Engineer: An arginine on one of the target's helices stands out, flanked by acidic and aromatic side chains from the antibody's light chain. The target is the sulfurtransferase complex subunit TusB from Spirabiliibacterium, possibly just one domain of it.

Target sequence: MLYTFSKSYYPEDELSLILANLRVDDAVLLWQEGVMLAQTHRTLLHALQTPCYALAQDIKARNLTALFAELPIIEQIDMAELVRVSERFHPQLAL

Starting Fv, heavy and light: VH: QVQLVESGGGLVQPGGSLRLSCAASGLTVSDYNMNWVRQAPGKGLEWVSVITKDGYTNYADSVKGRFTISRHNSKNTLYLEMNSLRPEDTAVYYCARGEPAIFRGLDVWGQGTTVTVSS VL: DIQLTQSPSSLSASVGDRVTITCQASQDVADFLNWYQQKPGKAPKLLIYDATKLQTGVPSRFSASGSGTDFTFTISSLQPEDIATYYCQHDYLSPRRPRTFGGGTKVEIK

In silico complex, binder last:
């Protein structure tokens, strides 16, 4: 399953529970305002056991390039790569 | 035509250092997750290290603290800096390309360079 | 680390025989498992990715199946050019976890 995060804020207990229940074939996508989670929840994202992706155009649009350069474990992807990630990790769950 | 060419192998004494290079053509190394894989004489394949397109690095436990993977983007070249070499590091060293974002194995390999660690 | 155990370590078969190689993971790797062929003196070549998918240009006599911990690689009709060592390898949680290879299976013609 692909868990997509589009908001800049999630309740900490709810976010932690979602991330703790990720399965072997799950992945995380940060996009839109969700790229801000790399700033606000850096430690939780760094400790993930699953792949973690962020949409490069949303990083750039919000001037977060320097932040994500410090977090190379989060893979920055373009739209073509997002299509392939979505084909690999099914279904999507928008949060 | 996609190609990877390793160089820098040779004979070195235990405790010595060596730097391997992997020159790429037909691909940009910074677009991919680039790997080193080694094979001791008569033995199987052993994954050594990765550098992702975003700069994340990881290593096999057997080489952590002794080996450093890096790349030079304008030279389109991957490196493996090997320090404190041991006889068990004797192997053919391959560089190999992995697709980012999608797990499709190591789809492009060089022909390898031989490292021999012996007194 | 996730260990991959291949069986058998070696085999001999006649041209035209069906050859089966197994790979067992020490924990669930979903379908993040690949198969490689290495001919003597050559670099490895990717044959199968995502447990079952043929790499472009690989002959259809090669196939694979499985998910989780138990994986099977098959050559439906062994050819002389298939003399090689075959390796399984996982990408589970790569790059956060190390990739590991199985011990290899050497295939020879009788």

Analyst: That is target R88, numbering each chain sequentially. It pairs with light D31 and D50 and lies against light F32. Heavy CDR-H2 meets the target's P72 to Q76 stretch, CDR-H3 reaches target Y53, E75 and R84, and light CDR-L3 lies near target H46 to Q49. All structures and binding effects here are computed rather than measured, and may be mistaken.

Engineer: Each variant builds on the best design so far, the template. How do you classify heavy A101S with light Y92H?

Analyst: Strongly affinity-reducing, by prediction. In the template, the backbone of heavy A101 hydrogen-bonds to target Y53 and E75, and light Y92 rests against target V24. The variant has no reliable placement, so neither swap can be singled out.

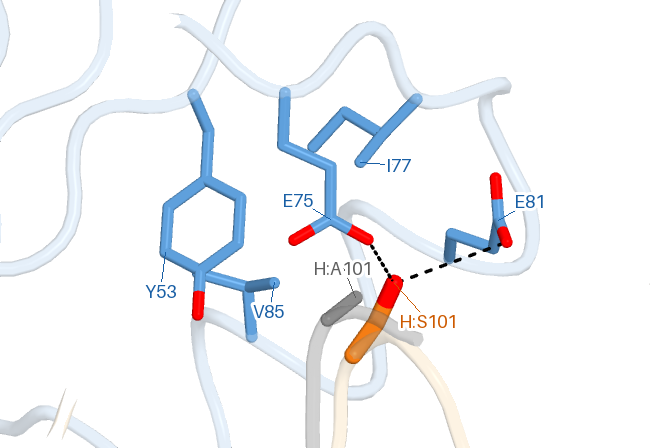
Heavy A101S near target Y53, E75 and E81, with the old side chain gray, the new one orange and target residues blue. Each close-up shows one of several predicted models, with close polar atoms joined by dashes; some don't hold up in repeat predictions, and the text doesn't count them.

Engineer: Do heavy A101G and I102V loosen the hold?

Analyst: Yes, the predicted hold is reduced. Glycine keeps the backbone bonds and valine still touches target R84, while heavy K53 trades target E75 for E81. Both swaps trim CDR-H3 side chains, which may leave a looser fit.

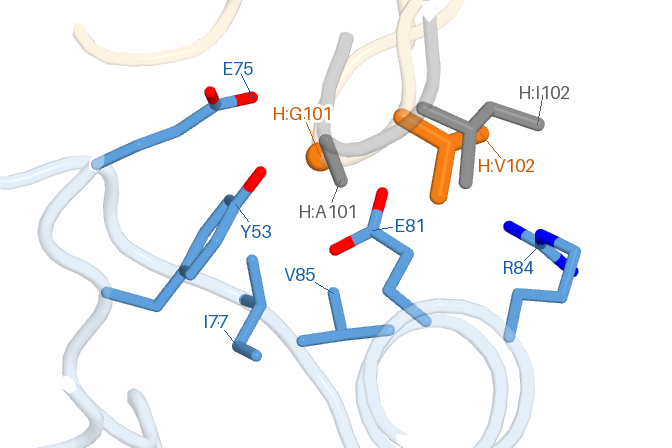
Heavy A101G and I102V beside target Y53, E75, E81 and R84.

Engineer: Label heavy D54K with A101M: gain, loss or neutral?

Analyst: A large predicted loss. Heavy D54 touches target P72 and bonds to the backbone of target Q76, but the variant cannot be placed dependably. Charge reversal, crowding at heavy 101, or both could be responsible.

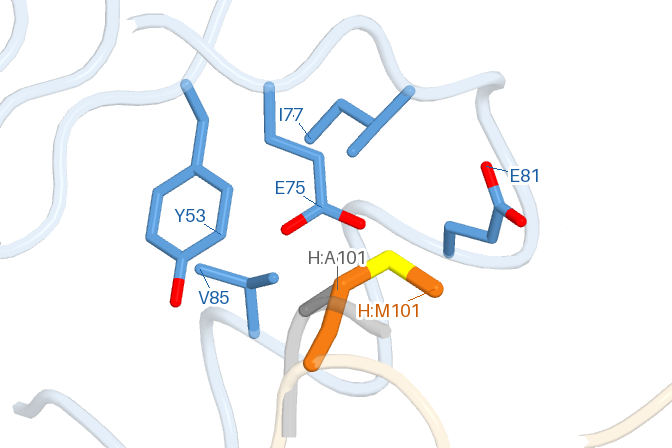
Heavy A101M with target Y53, E75, I77 and E81.

Engineer: Say whether heavy K53R with D54S hurts or helps.

Analyst: It helps in the model and becomes the template. Lysine merely leans on target E75, whereas arginine forms salt bridges with E75 and E81, keeping the bond to the Q76 backbone. Serine bonds to the backbone of target P72, though heavy A101 loses its bond to E75. Arginine's broad charged tip and the removal of an acid both plausibly suit this acidic patch.

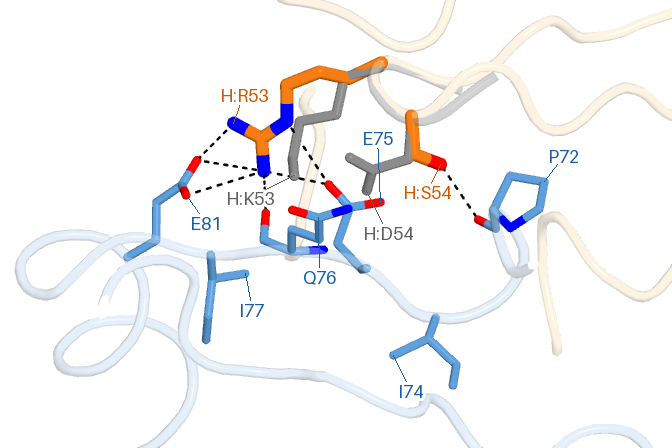
Heavy K53R and D54S beside target P72, E75, Q76 and E81.

Engineer: Does light A30W reduce affinity?

Analyst: Yes, it is predicted to. Alanine only grazes target V24 and D25, while tryptophan covers both and hydrogen-bonds to D25. However, light D28 loses target V24, and light R96 loses a bond to the target L45 backbone while gaining contact with Q49. The bulk may cost more in neighboring contacts than it adds.

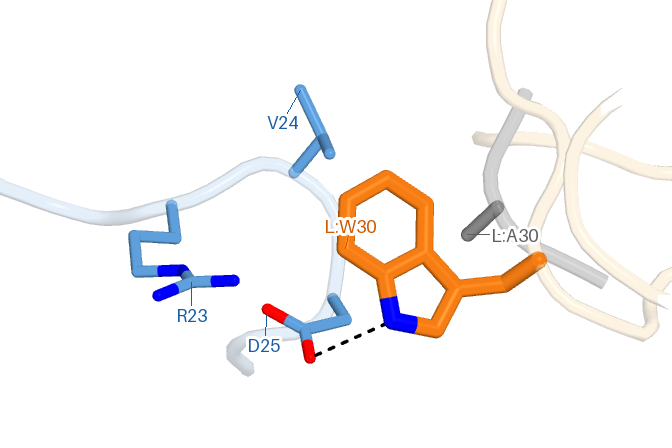
Light A30W next to target R23, V24 and D25.

Engineer: What do heavy A101S and light D28W do to affinity?

Analyst: They lower it sharply in the prediction. The template has heavy A101 bonded to target Y53 and light D28 against V24; the variant finds no trustworthy pose. Serine at heavy 101 again falls under suspicion, but again it has company.

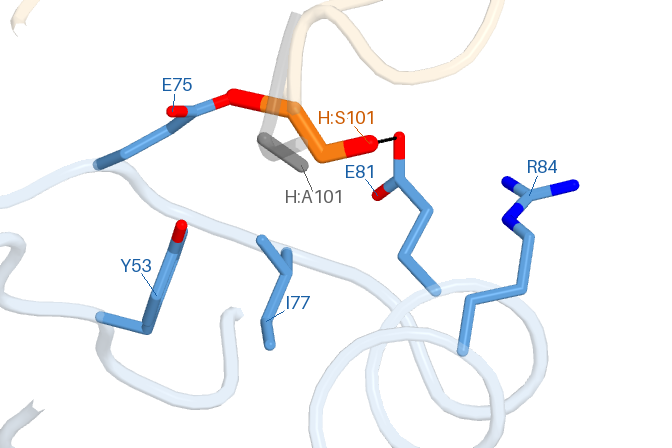
Heavy A101S among target Y53, E75, E81 and R84.

Engineer: Classify light V29I with T52N.

Analyst: Affinity-enhancing, as computed, and both carry forward. Neither position touches the target steadily before or after, so contacts don't explain the gain. An indirect effect on CDR-L1 or CDR-L2 shape is possible.

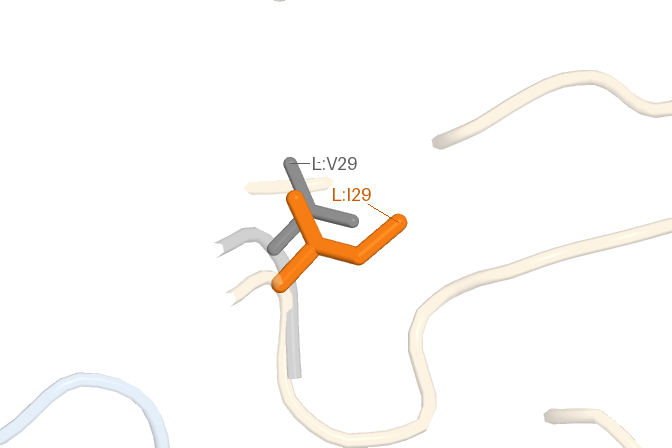
Light V29I, with no target residue near enough to draw.

Engineer: Does light S94N weaken the grip?

Analyst: No, the modelled grip becomes firmer, and this is the new template. Serine makes no lasting contact. Asparagine bonds to the backbone of target L48 and rests against Q49, and light P95 now meets target I73. The longer side chain apparently brings a polar group within reach of the loop's exposed backbone.

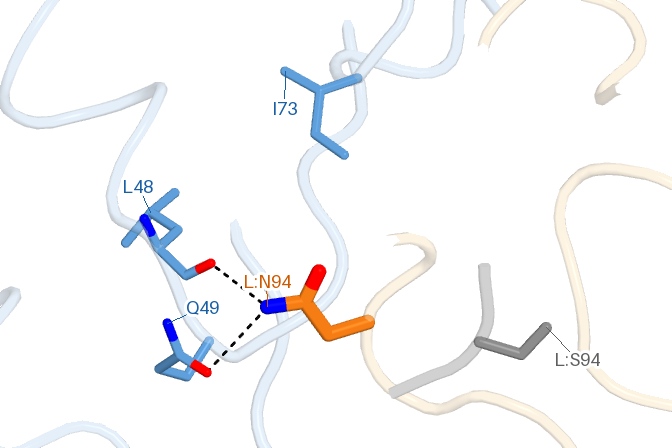
Light S94N near target L48, Q49 and I73, with the old binder laid onto the new pose.

Engineer: Gain, loss or neutral for heavy A101R?

Analyst: A large loss is predicted. Arginine still touches target E81, but the backbone bond to target Y53 disappears and heavy I102 loses target V85. Despite the nearby acids, a long side chain seems to prevent CDR-H3 from seating properly.

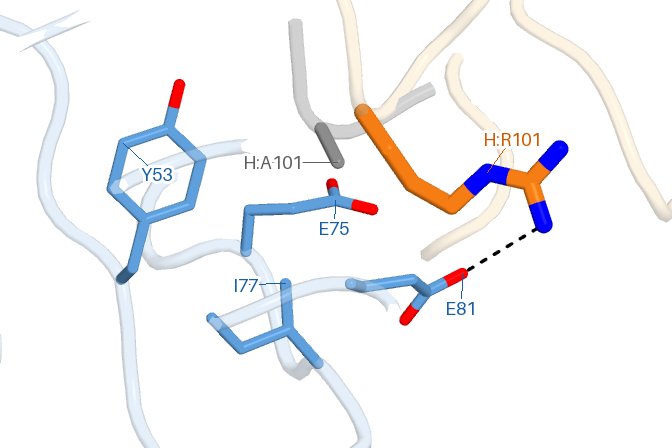
Heavy A101R beside target Y53, E75 and E81.

Engineer: Do heavy R53T and P100G, with light I29L and N94F, hurt or help?

Analyst: They hurt predicted binding. Threonine hydrogen-bonds to target E75 but cannot replace arginine's salt bridges. Phenylalanine loses asparagine's grip on target L48 and Q49, and light P95 leaves I73. Heavy 100 and light 29 have little contact either way. A new salt bridge from heavy E99 to target R84 evidently doesn't compensate, though blame can't be apportioned.

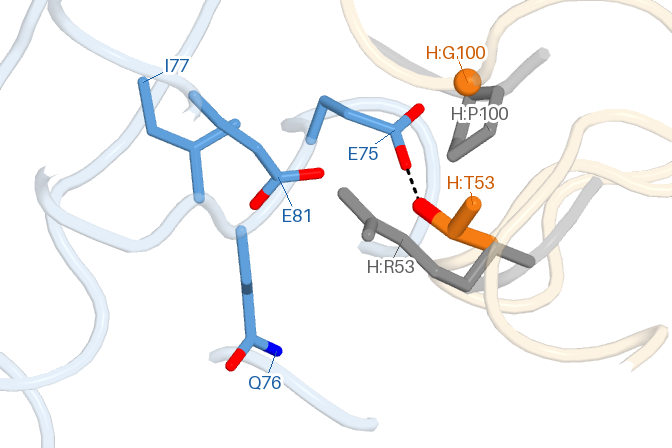
Heavy R53T and P100G with target E75, Q76 and E81.

Engineer: Do heavy G55P and I102E, with light F32Y and R96N, reduce affinity?

Analyst: Yes, according to the model. Proline, like glycine, only brushes target P72. Glutamate gains a salt bridge to target R84 but gives up V85. Tyrosine keeps target R88 but loses F89, and asparagine drops the bonds to target H46 and L48. Light K53 also comes near the like-charged R88. Any of these losses could outweigh the new charge pair.

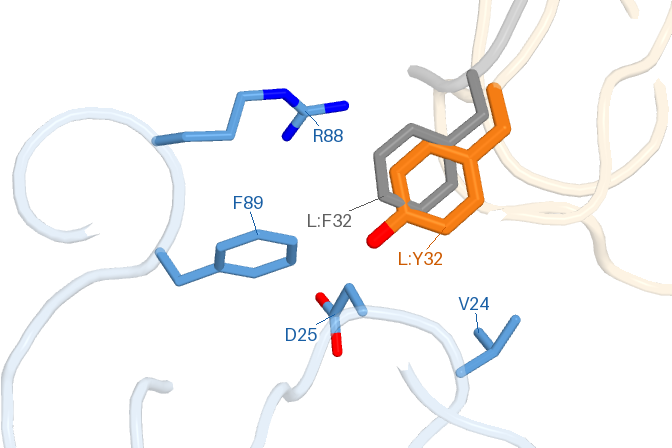
Light F32Y near target V24, D25, R88 and F89.

Engineer: What do heavy S54L and Y56I do?

Analyst: They greatly lower computed affinity. The pose shifts, with both positions leaving target P72 for the region around Q76. Heavy R53 loses its salt bridges to target E75 and E81 and pairs with D78 instead. Serine's hydrogen bond and tyrosine's ring against P72 and I73 may together keep CDR-H2 in register.

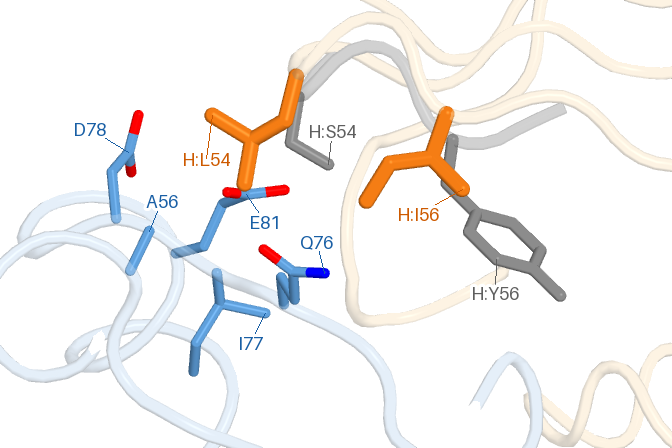
Heavy S54L and Y56I near target Q76, I77 and D78, with the old binder laid onto the new pose.

Engineer: How do you classify light L93N?

Analyst: Neutral in the prediction, so the template stays. Leucine only skims target P51. Asparagine hydrogen-bonds to target Q49, including its backbone, but light N94 loses its contact there. The neighbors may simply be trading a partner.

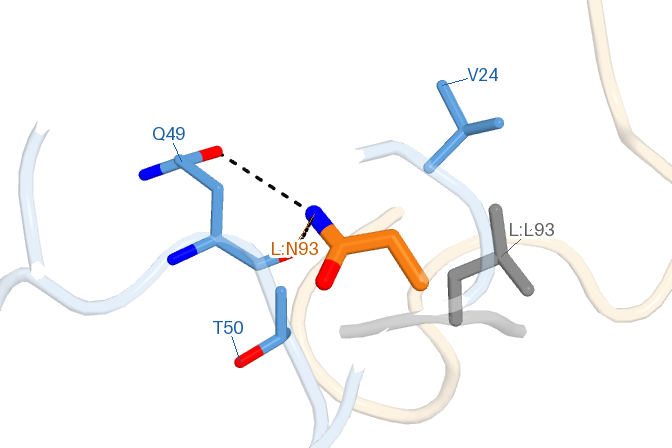
Light L93N beside target V24, Q49 and T50.

Engineer: Do heavy R53K and A101G loosen the hold?

Analyst: Yes, the predicted hold is much weaker. Lysine keeps the salt bridge to target E81 but loses E75 and the Q76 backbone. Glycine keeps the bond to target Y53 but no longer touches E81, and heavy S54 releases the P72 backbone. An equal charge seems not to guarantee equal contacts, though glycine may share the blame.

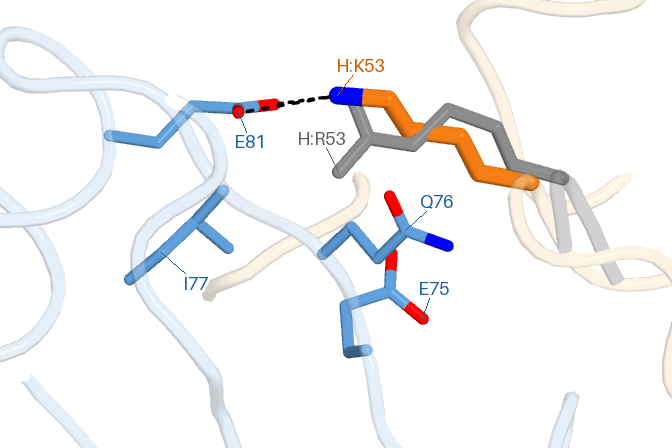
Heavy R53K with target E75, Q76 and E81.

Engineer: Label light R96Y.

Analyst: A predicted loss. Arginine hydrogen-bonds to target H46 and to the backbone at H46 and L48. Tyrosine lies against target L48 and I73 without those bonds. Backbone carbonyls at a helix end welcome donors and positive charge, which probably explains arginine's advantage.

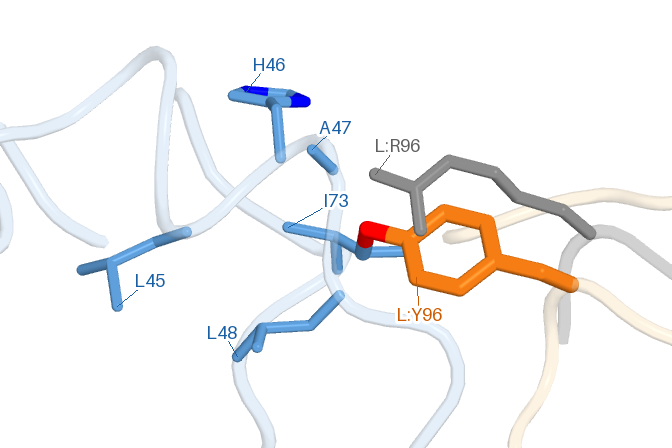
Light R96Y near target H46, L48 and I73.

Engineer: Say whether heavy S54N and T57I, with light Y92S and L93N, hurt or help.

Analyst: They help predicted binding, and all enter the template. Heavy N54 bonds to the backbone of target I74 instead of P72, and touches P72 and E75. Light N93 settles against target P51 and F89, and heavy I102 also reaches F89. Heavy 57 and light 92 have no steady contact before or after. Since L93N alone is neutral, the gain presumably needs at least one of the other swaps.

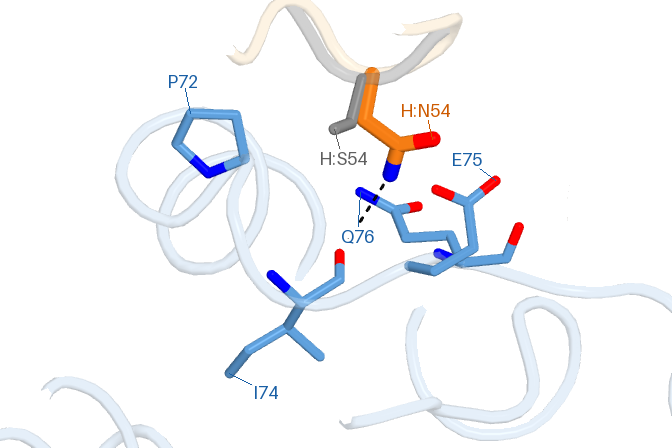
Heavy S54N beside target P72, I74, E75 and Q76.

Engineer: Do heavy A101G and light N94G reduce affinity?

Analyst: Yes, severely in the model. The pose shifts: heavy 101 loses its bond to target Y53, and light 94 leaves target Q49 and T50. Heavy R53 also loses its bridge to E75, and heavy N54 its bond to I74. Glycines remove side chains and add flexibility, which may unsettle both loops.

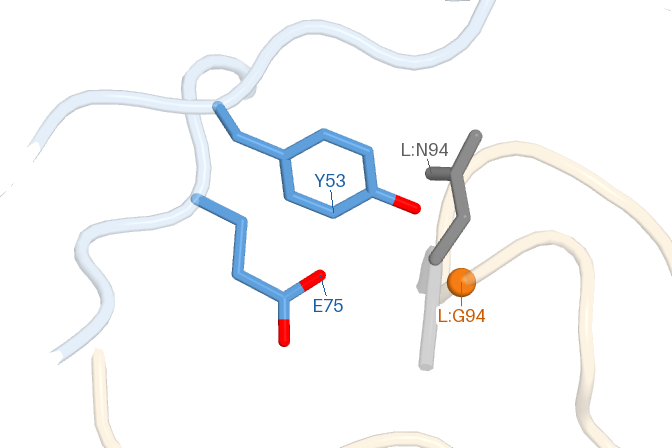
Light N94G near target Y53 and E75, with the old binder laid onto the new pose.

Engineer: Which design comes out best overall?

Analyst: The one with heavy K53R, D54N and T57I, and light V29I, T52N, Y92S, L93N and S94N. It is predicted to bind far better than the start, with a confidently modelled interface.

Its sequence: VH: QVQLVESGGGLVQPGGSLRLSCAASGLTVSDYNMNWVRQAPGKGLEWVSVITRNGYINYADSVKGRFTISRHNSKNTLYLEMNSLRPEDTAVYYCARGEPAIFRGLDVWGQGTTVTVSS VL: DIQLTQSPSSLSASVGDRVTITCQASQDIADFLNWYQQKPGKAPKLLIYDANKLQTGVPSRFSASGSGTDFTFTISSLQPEDIATYYCQHDSNNPRRPRTFGGGTKVEIK

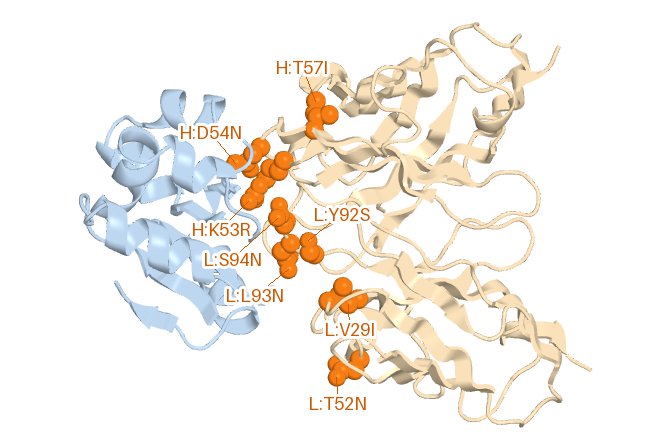
The final complex, with the target pale blue, the binder pale orange and side chains that differ from the start as orange spheres.

Engineer: So what does this target want from a binder?

Analyst: In the heavy chain, the predictions favor arginine at 53 for target E75 and E81, a compact polar residue at 54 for the nearby backbone, and tyrosine at 56 against target P72 and I73. They favor alanine at 101, since every variant changing it fares worse, though only arginine appears alone. Hydrophobic isoleucine at 102 covers target R84, V85, R88 and F89.

In the light chain, they favor asparagine at 94 and arginine at 96 to bond with the backbone from target H46 to Q49. The best design also keeps light D31, D50 and F32 around target R88, though the aspartates are never varied. The predictions argue against bulk at heavy 101 or light 30, greasy replacements at heavy 54 and 56 together, and giving up those backbone bonds for aromatic contact.